The antibody Fv considered here covers a patch of strands and connecting loops on a bacterial RNA-binding S4 domain-containing protein. The surface combines small hydrophobic side chains and exposed backbone with both acidic and basic residues.

Target sequence: MTDFTRDSTNDVHHAGVQAEREKAVTAREVVLEKQPVELYKVLKFEAMVHSGGMAKHVIEAGEVLVNGEVETRKRRKMVAGDSIAFNGECIRLVAKAD

Starting design: VH: EVQLVQSGAEVKEPGSSVKVSCKASGGIFSNHAISWVRQAPGQGLEWMGVIVLKAGTTNYAQKFQGRVTITADESTTTVYMELSSLRSDDTALYYCARMPVPTEDSDPPHSGFDPWGQGTLVTVSS VL: AIRMTQSPSSLSASVGDRVTITCRASQSVFDTLNWYQQKPGKAPKVLIYGASNLQSGVPSRFSGSGSGTDFTLTISRLQPEDFATYYCQQNLMLPFSFGGGTKVEIK

Here is the predicted structure of the unmutated complex.
């Protein structure tokens, strides 16, 4: 029930000051079909940004945390066990089950 | 080895502003992210904000949004934190601290905030 | 913002004791949690990063465990230099946040 707040309509339903709507924290697991995968592609495929160009921009600007540290390399190789945080959203990458 | 050296203690009147400096030595300046953390007397640590030096990008804790400004001067390898509209509960020890940022050539060791500056006491008197 | 709750807020212990400090996050931070030691009049010093990884130069009597929301710092045989205040800190996402601290005092 509580984990369904990742819906974009839930962000709108938290209407008020934009900071309050952006406070909705979403944490989820993302299965990697293949690894490694480049950081900017993960942001794009997971709709954390609107485009690959935006993904590269926000990474290079230092707005993205990987494993709790600022990451500015857009092509960083991501693997299972890595976490990514951006703009109030957070994902943990997990391995595909055999 | 990275070292952070902060400016000296300050005594301020309510309603004024303070600007604390944090000079970085060692490493490449633009490869740092510098956070500011304060500690009121007898109290815990409170994160205020960060600057990512490569891009100049800042992020502030909501409590300080609108009152805090973090800036940098690459030519002097110095980061500044300015806190405005001071009030008595802003009396605290203010620390700068570095967070590792990976370089193109290698990942740095993960380490949390390391190193920290020595702290700058700011006293807001009535 | 992710709230970090430490317990106890203080404790008294003797040299040689095993000391356990806990930290609870208001939501999962996976393993992106750090522990710091602060002695009076000094800046904090990182002990543990990533929940369980010992920072270089930190004695092996310090260890960290946990993931998700519940974390533990353990000092296996308390030494005189370990009387200090300890803080947990999540660095999963901005704004970063610290626990309220645990003061370890001489009994």
């Amino acid at each position: 029930m509580t984990d369904f707040t990742r819906d974009s309509t839930n962000d709108v339903h938290h209407a008020g000051v934009q900071a309050e709507r952006e406070k909705a924290v979403t944490a989820r697991e993302v299965v990697l079909e293949k690894q490694p995968v480049e950081l900017y592609k993960v942001l794009k495929f997971e709709a954390m940004v609107h485009s690959g160009g935006m993904a590269k921009h926000v990474i290079e600007a230092g707005e993205v945390l990987v494993n709790g540290e600022v990451e500015t390399r857009k092509r960083r190789k991501m693997v299972a066990g890595d976490s990514i945080a951006f703009n109030g959203e957070c994902i943990r990458l997990v391995a595909k089950a055999d | 080895e990275v070292q952070l050296v902060q400016s000296g203690a300050e005594v301020k009147e309510p309603g004024s502003s303070v600007k604390v400096s944090c000079k970085a030595s060692g490493g490449i300046f633009s490869n740092h992210a510098i956070s500011w953390v304060r500690q009121a007397p007898g109290q815990g640590l409170e994160w205020m904000g960060v600057i990512v030096l490569k891009a100049g990008t800042t992020n502030y804790a909501q409590k300080f949004q609108g009152r805090v400004t973090i800036t940098a001067d690459e030519s002097t390898t110095t980061v500044y934190m300015e806190l405005s509209s001071l009030r008595s509960d802003d009396t605290a020890l203010y620390y700068c601290a570095r967070m590792p940022v990976p370089t193109e050539d290698s990942d740095p060791p993960h380490s949390g905030f390391d190193p920290w500056g020595q702290g700058t006491l700011v006293t807001v008197s009535s | 913002a992710i709230r970090m709750t430490q317990s106890p807020s203080s404790l008294s212990a003797s040299v040689g004791d095993r000391v356990t400090i806990t930290c609870r996050a208001s939501q999962s931070v996976f393993d992106t949690l750090n522990w710091y030691q602060q002695k009076p009049g000094k800046a904090p010093k990182v002990l543990i990063y990533g929940a369980s990884n010992l920072q270089s130069g930190v004695p092996s009597r310090f260890s960290g465990s946990g993931s998700g929301t519940d974390f533990t710092l353990t000092i296996s045989r308390l030494q005189p230099e370990d009387f200090a205040t300890y803080y947990c800190q999540q660095n999963l996402m901005l704004p970063f946040s610290f626990g309220g601290g645990t003061k370890v005092e001489i009994k």

All structures and changes in binding described here are computational predictions, not experimental observations. Numbering is sequential along each chain and follows no antibody scheme. Binder residues are marked VH or VL, and the others belong to the target. Each variant is compared with the reference, the best design so far, which is initially the starting design.

VH V101F replaces a CDR-H3 valine that rests against target Val70. The variant ranks far lower and cannot be placed reliably on the target. A phenyl ring may be too large for the space the valine fills.

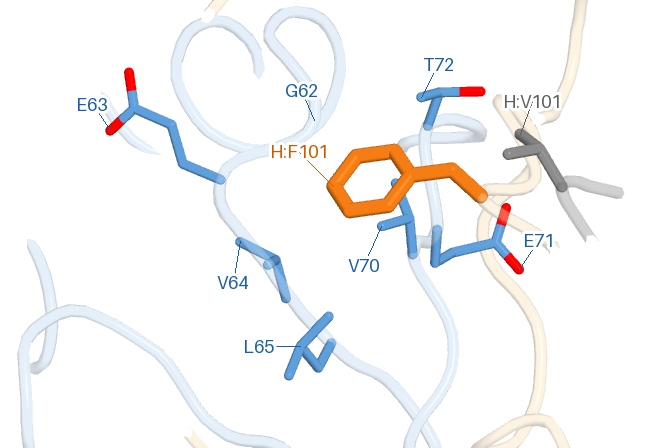
VH V101F is overlaid on the reference pose near target Leu65, Val70 and Thr72, with the old side chain gray, the new one orange and target residues blue. Here and below, any dashes link polar atoms that lie close in one sampled model; a bond that most other predictions lack is treated as absent in the text.

VH H110N changes a CDR-H3 histidine that lies against target Glu69 and hydrogen-bonds to it. The calculation strongly disfavors it and finds no dependable binding mode. Asparagine can also donate hydrogen bonds, but perhaps lacks the reach and surface of the imidazole ring.

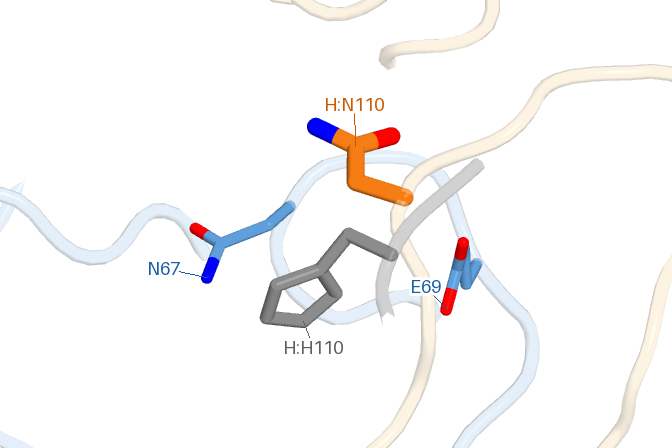
VH H110N is shown with target Asn67 and Glu69.

In CDR-L1, VL T32Y substitutes tyrosine for a threonine touching target Asn67. It is far inferior by the score, and its placement is uncertain. The much larger side chain probably crowds this target loop.

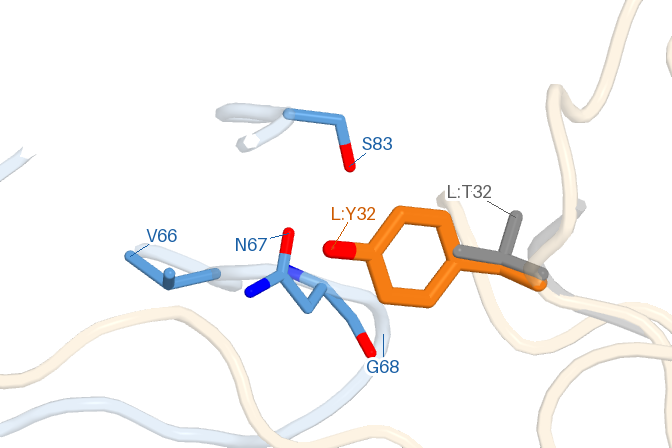
VL T32Y is overlaid near target Asn67, Gly68 and Ser83.

VH G112K adds a long, charged side chain at a CDR-H3 position with no persistent target contact. The mutation is predicted to be strongly deleterious and leaves the complex poorly defined. Contacts do not explain this, although the loop may need the backbone freedom of glycine.

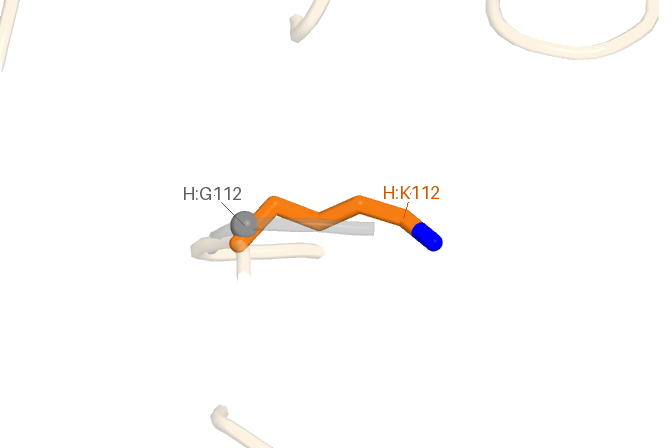
VH G112K is shown with no target residue near enough to draw.

VH S111N alters the neighboring serine, which only grazes target Glu69. It is predicted to be about neutral and is not retained. The asparagine lies against Glu69, with a hydrogen bond involving backbone. VH Met99 also reaches Glu69, and VH Val101 and VH Pro102 engage Thr72, while VH Thr103 loses its hydrogen bond to Arg73. Added contacts evidently need not improve a design.

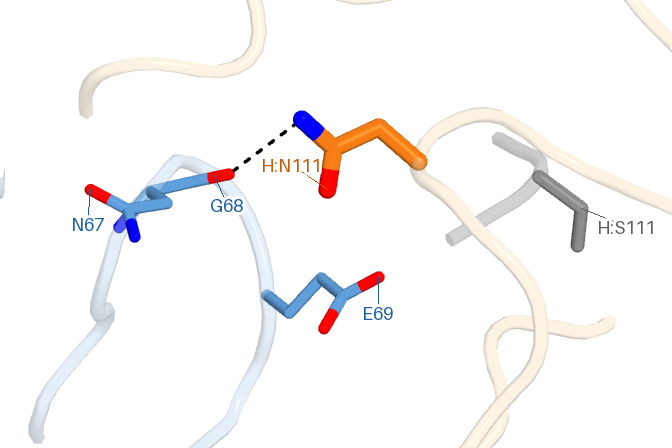
VH S111N is shown with target Asn67, Gly68 and Glu69.

VL F30Y, VL D31E and VL L92V are introduced together. In the reference, the phenylalanine contacts target Ser83 and Arg92, the aspartate forms a salt bridge with Arg92, and the CDR-L3 leucine touches Cys90. The variant ranks higher and becomes the reference, carrying all three mutations forward.

VL Tyr30 now lies against Ala27, Ser83, Cys90, Ile91 and Arg92, and hydrogen-bonds to the backbone of Arg28, Cys90 and Arg92. VL Glu31 keeps the salt bridge and VL Val92 the Cys90 contact. Elsewhere, VH Met99 meets Glu69, while VH Val52 leaves Gly62 and VL Thr32 leaves Asn67. A hydroxyl that ties the ring to strand backbone is a plausible source of the gain, but this variant cannot separate the three contributions.

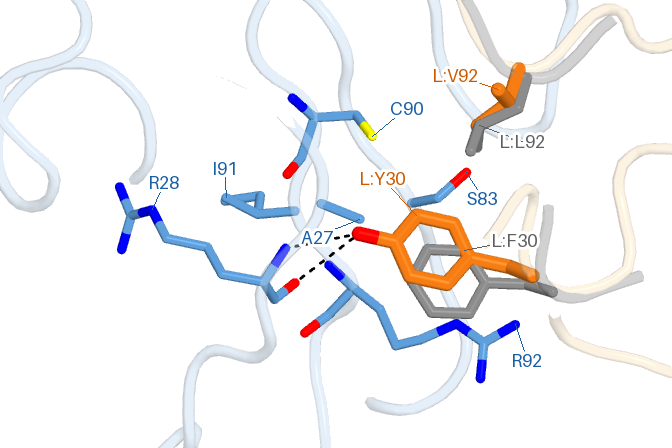
VL F30Y and VL L92V are shown with target Ala27, Arg28, Ser83, Cys90, Ile91 and Arg92.

VL Q27L replaces a CDR-L1 glutamine in marginal contact with target Thr26, Ala27 and Cys90. The result ranks far lower, with no well-defined arrangement of the complex. Such light contacts do not account for so large a loss.

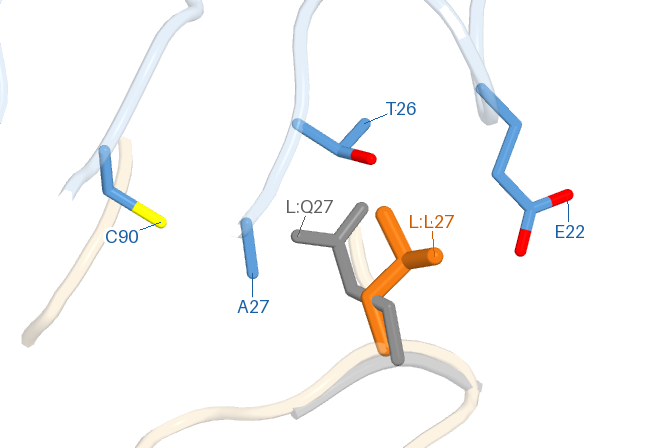
VL Q27L is overlaid near target Thr26, Ala27 and Cys90.

Another variant combines VH T103Y, VL Y30H and VL E31Q. The threonine brushes target Arg73, the tyrosine bonds to strand backbone, and the glutamate pairs with Arg92. The combination is strongly disfavored by the calculation and has no reliable pose. Shortening the ring and removing the charge could both disturb the region around Arg92, though added bulk in CDR-H3 may also contribute.

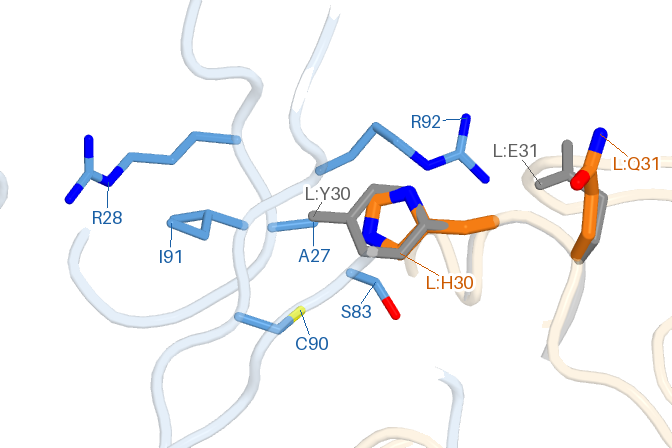
VL Y30H and VL E31Q are overlaid near target Arg28, Cys90 and Arg92.

VL Y30F restores the original ring beside target Cys90 and Arg92, and comes with VL M93V and VL L94A in CDR-L3. The methionine contacts Gly88 and Glu89, and the leucine just reaches Leu65. By the score this variant is far inferior, and its contacts cannot be assigned. The missing hydroxyl, the reduced hydrophobic surface or both may be responsible.

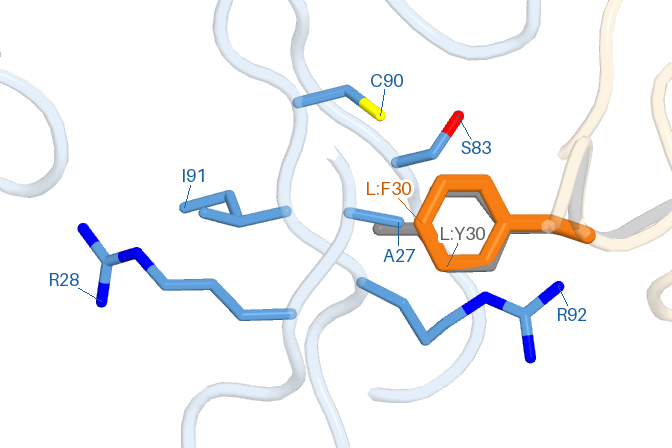
VL Y30F is overlaid near target Arg28, Ser83, Cys90 and Arg92.

VH V101P puts proline in place of the valine against target Val70. It ranks far below the reference and yields no trustworthy pose. Proline adds no bulk, so the likelier difficulty is that it constrains the CDR-H3 backbone and removes an amide hydrogen.

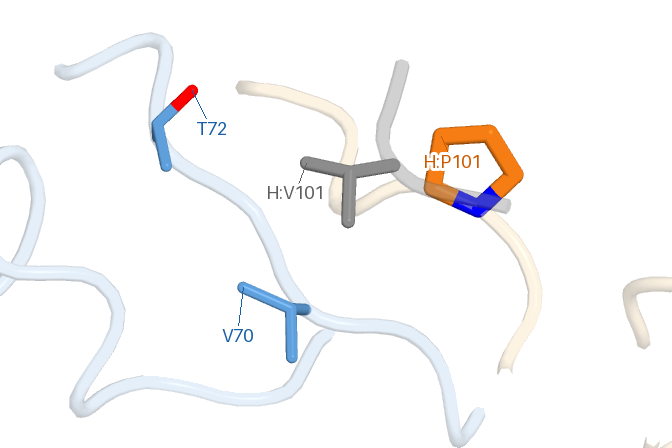
VH V101P is overlaid near target Val70 and Thr72.

VL Y30Q changes only the tyrosine that spans the target strands bearing Arg28 and Arg92. The prediction is strongly deleterious, with the binding mode unresolved. Glutamine retains hydrogen-bonding groups, which suggests that polarity alone cannot replace a rigid ring with a hydroxyl at its tip.

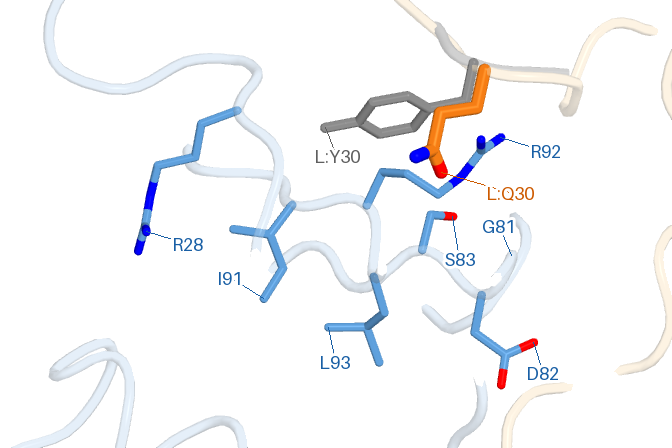
VL Y30Q is overlaid near target Arg28, Ser83, Ile91 and Arg92.

VH T57S, VH P100Y and VL V92P alter three loops at once. The CDR-H2 threonine hydrogen-bonds to the backbone of target Ala61, the proline skims Glu69, and the valine meets Cys90. The calculation heavily disfavors the variant and does not settle on a placement. Exchanging prolines could reshape both CDR3 loops, but no single cause is isolated.

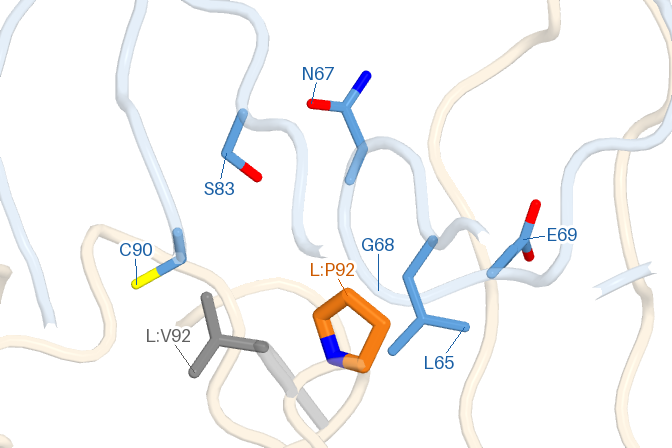
VL V92P is overlaid near target Leu65, Gly68, Ser83 and Cys90.

VL E31D shortens the acid that forms a salt bridge with target Arg92. This reversion ranks far lower and gives no dependable complex. Aspartate makes the same bridge in the starting design, so the preference seems to depend on context. The extra reach of glutamate may matter once VL Tyr30 and VL Val92 are present.

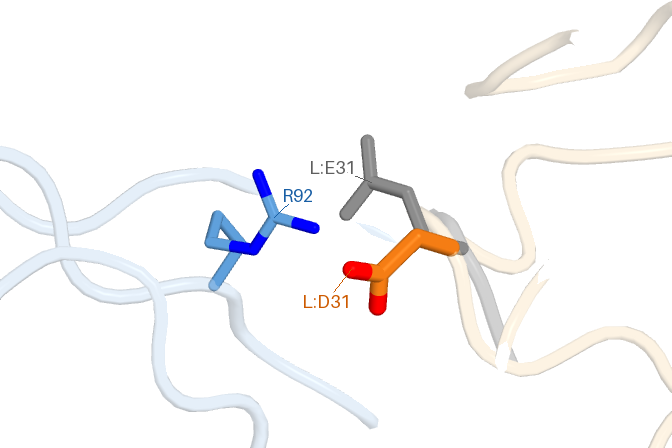
VL E31D is overlaid beside target Arg92.

VH M99R, VH S106K and VH S111T all fall in CDR-H3. The methionine contacts target Glu69, VH Ser111 touches it lightly, and VH Ser106 has no consistent partner. The set is far inferior by the score, and its orientation on the target is uncertain. Adding positive charge to a loop near an acid is apparently not sufficient, although the individual effects are unknown.

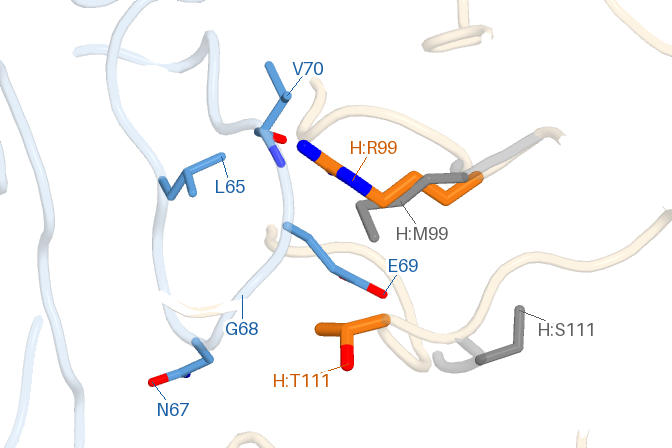
VH M99R and VH S111T are overlaid near target Gly68, Glu69 and Val70.

VH P102R replaces a CDR-H3 proline that lies loosely along the target from Glu69 to Arg73. The variant is superior by the score and becomes the reference. The arginine forms a salt bridge with Glu69, makes main-chain hydrogen bonds with the backbone of Val70 and Thr72, and rests against Glu71 and Arg73. VH Thr57 gains contact with Glu63, and VH Pro100 takes over from VH Met99 against Glu69. Replacing proline frees a backbone amide, and the resulting pairing and salt bridge probably outweigh the nearby like charge of Arg73.

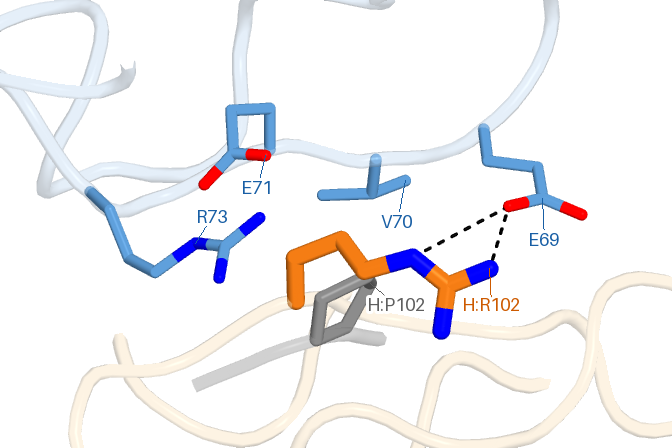
VH P102R is shown with target Glu69, Val70, Glu71 and Arg73.

VH V52I enlarges a CDR-H2 valine that contacts target Gly62 and Val70 in this reference. The variant ranks lower. Isoleucine keeps the Gly62 contact but loses Val70, and VH Ser111 loses a backbone hydrogen bond to Glu69. Even one extra carbon appears to shift the fit against this strand.

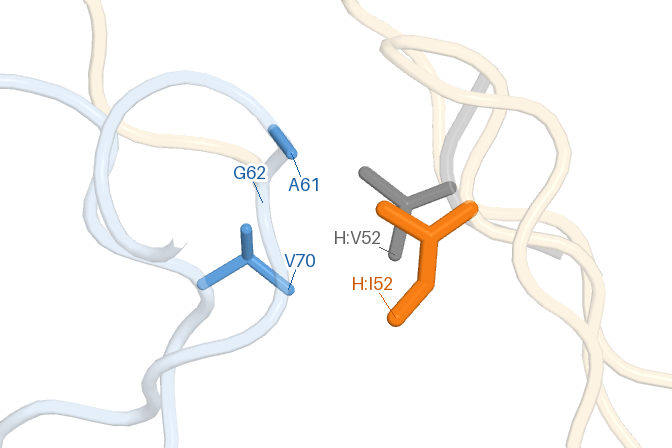
VH V52I is shown with target Ala61, Gly62 and Val70.

VH H110K, VH S111R and VL N91L change a polar cluster. Both VH residues hydrogen-bond to target Glu69, while the asparagine sits against Gly68 and bonds to its backbone. Together the mutations are predicted to be strongly deleterious. The lysine has only a backbone hydrogen bond to Glu69, the new arginine finds no stable partner, and the leucine scarcely reaches Gly68.

Elsewhere, VH Pro100 pairs with the Val70 backbone, VH Arg102 lies against Glu69 instead of Glu71, and VH Asp105 forms a salt bridge with Arg73 as VH Glu104 leaves it. VL Tyr30 loses its bond to the Arg92 backbone. The new interactions seemingly cannot compensate for disruption of the cluster.

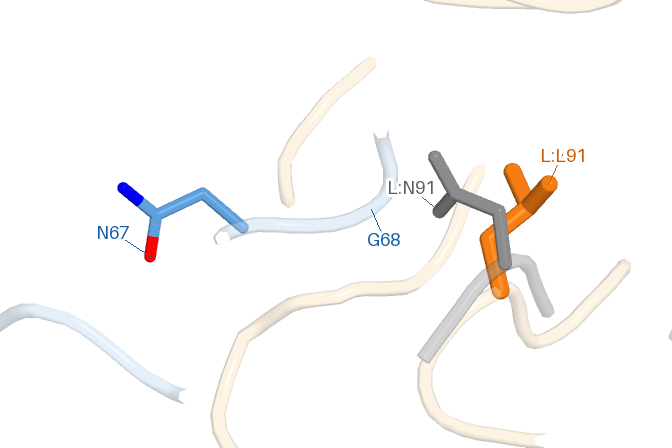
VL N91L is shown with target Asn67 and Gly68.

VH V101L lengthens the side chain resting on target Val70. It is strongly disfavored by the calculation. Leucine preserves that contact and VH Pro100 gains a backbone bond to Val70, but VH His110 and VH Ser111 lose their interactions with Glu69. Alongside the phenylalanine and proline results, this suggests that a compact, beta-branched residue holds the loop in a suitable shape.

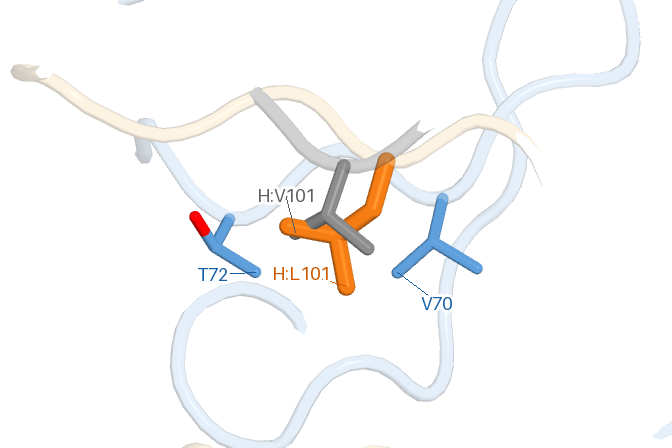
VH V101L is shown with target Val70 and Thr72.

The best design overall carries VL F30Y, VL D31E, VL L92V and VH P102R. It ranks far higher than the starting design, and its interface is predicted with confidence.

Final design: VH: EVQLVQSGAEVKEPGSSVKVSCKASGGIFSNHAISWVRQAPGQGLEWMGVIVLKAGTTNYAQKFQGRVTITADESTTTVYMELSSLRSDDTALYYCARMPVRTEDSDPPHSGFDPWGQGTLVTVSS VL: AIRMTQSPSSLSASVGDRVTITCRASQSVYETLNWYQQKPGKAPKVLIYGASNLQSGVPSRFSGSGSGTDFTLTISRLQPEDFATYYCQQNVMLPFSFGGGTKVEIK

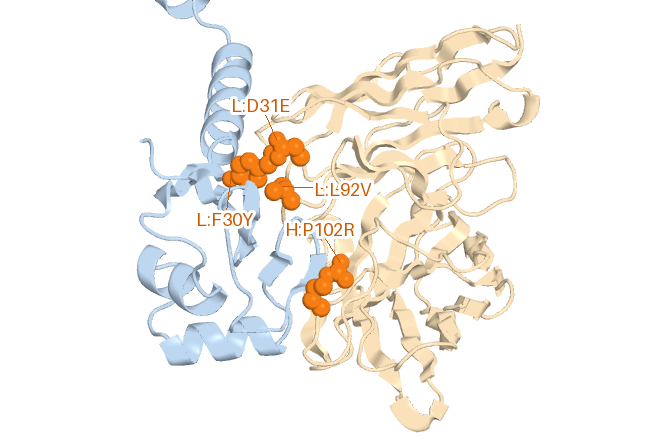
The final complex is shown with the target pale blue, the binder pale orange and the side chains that differ from the start as orange spheres.

The predictions favor a binder that engages exposed backbone and a neighboring charge in two regions of this target. Around Cys90 and Arg92, they favor tyrosine at VL 30 for its ring and hydroxyl, accompanied by the longer acid, glutamate, at VL 31. VL Val92 and VL Met93 supply hydrophobic contact with Cys90. From Gly68 to Arg73, they favor arginine at VH 102, which pairs with both the target backbone and Glu69, and compact valines at VH 52 and VH 101 against Val70. The modelled interface also retains polar partners: VH His110 for Glu69, VH Asp107 for Arg73, VL Gln27 for Thr26, and VL Asn91 and VH Thr57 for the backbone of Gly68 and Ala61, respectively.

The calculations argue against enlarging either VH valine or VL Thr32, placing proline at VH 101 or lysine at VH 112, and replacing VL Tyr30, VL Gln27 or VH His110 with the residues tried. Added positive charge is favored at VH 102, where it forms a salt bridge, whereas every variant that adds it elsewhere in CDR-H3 ranks far lower.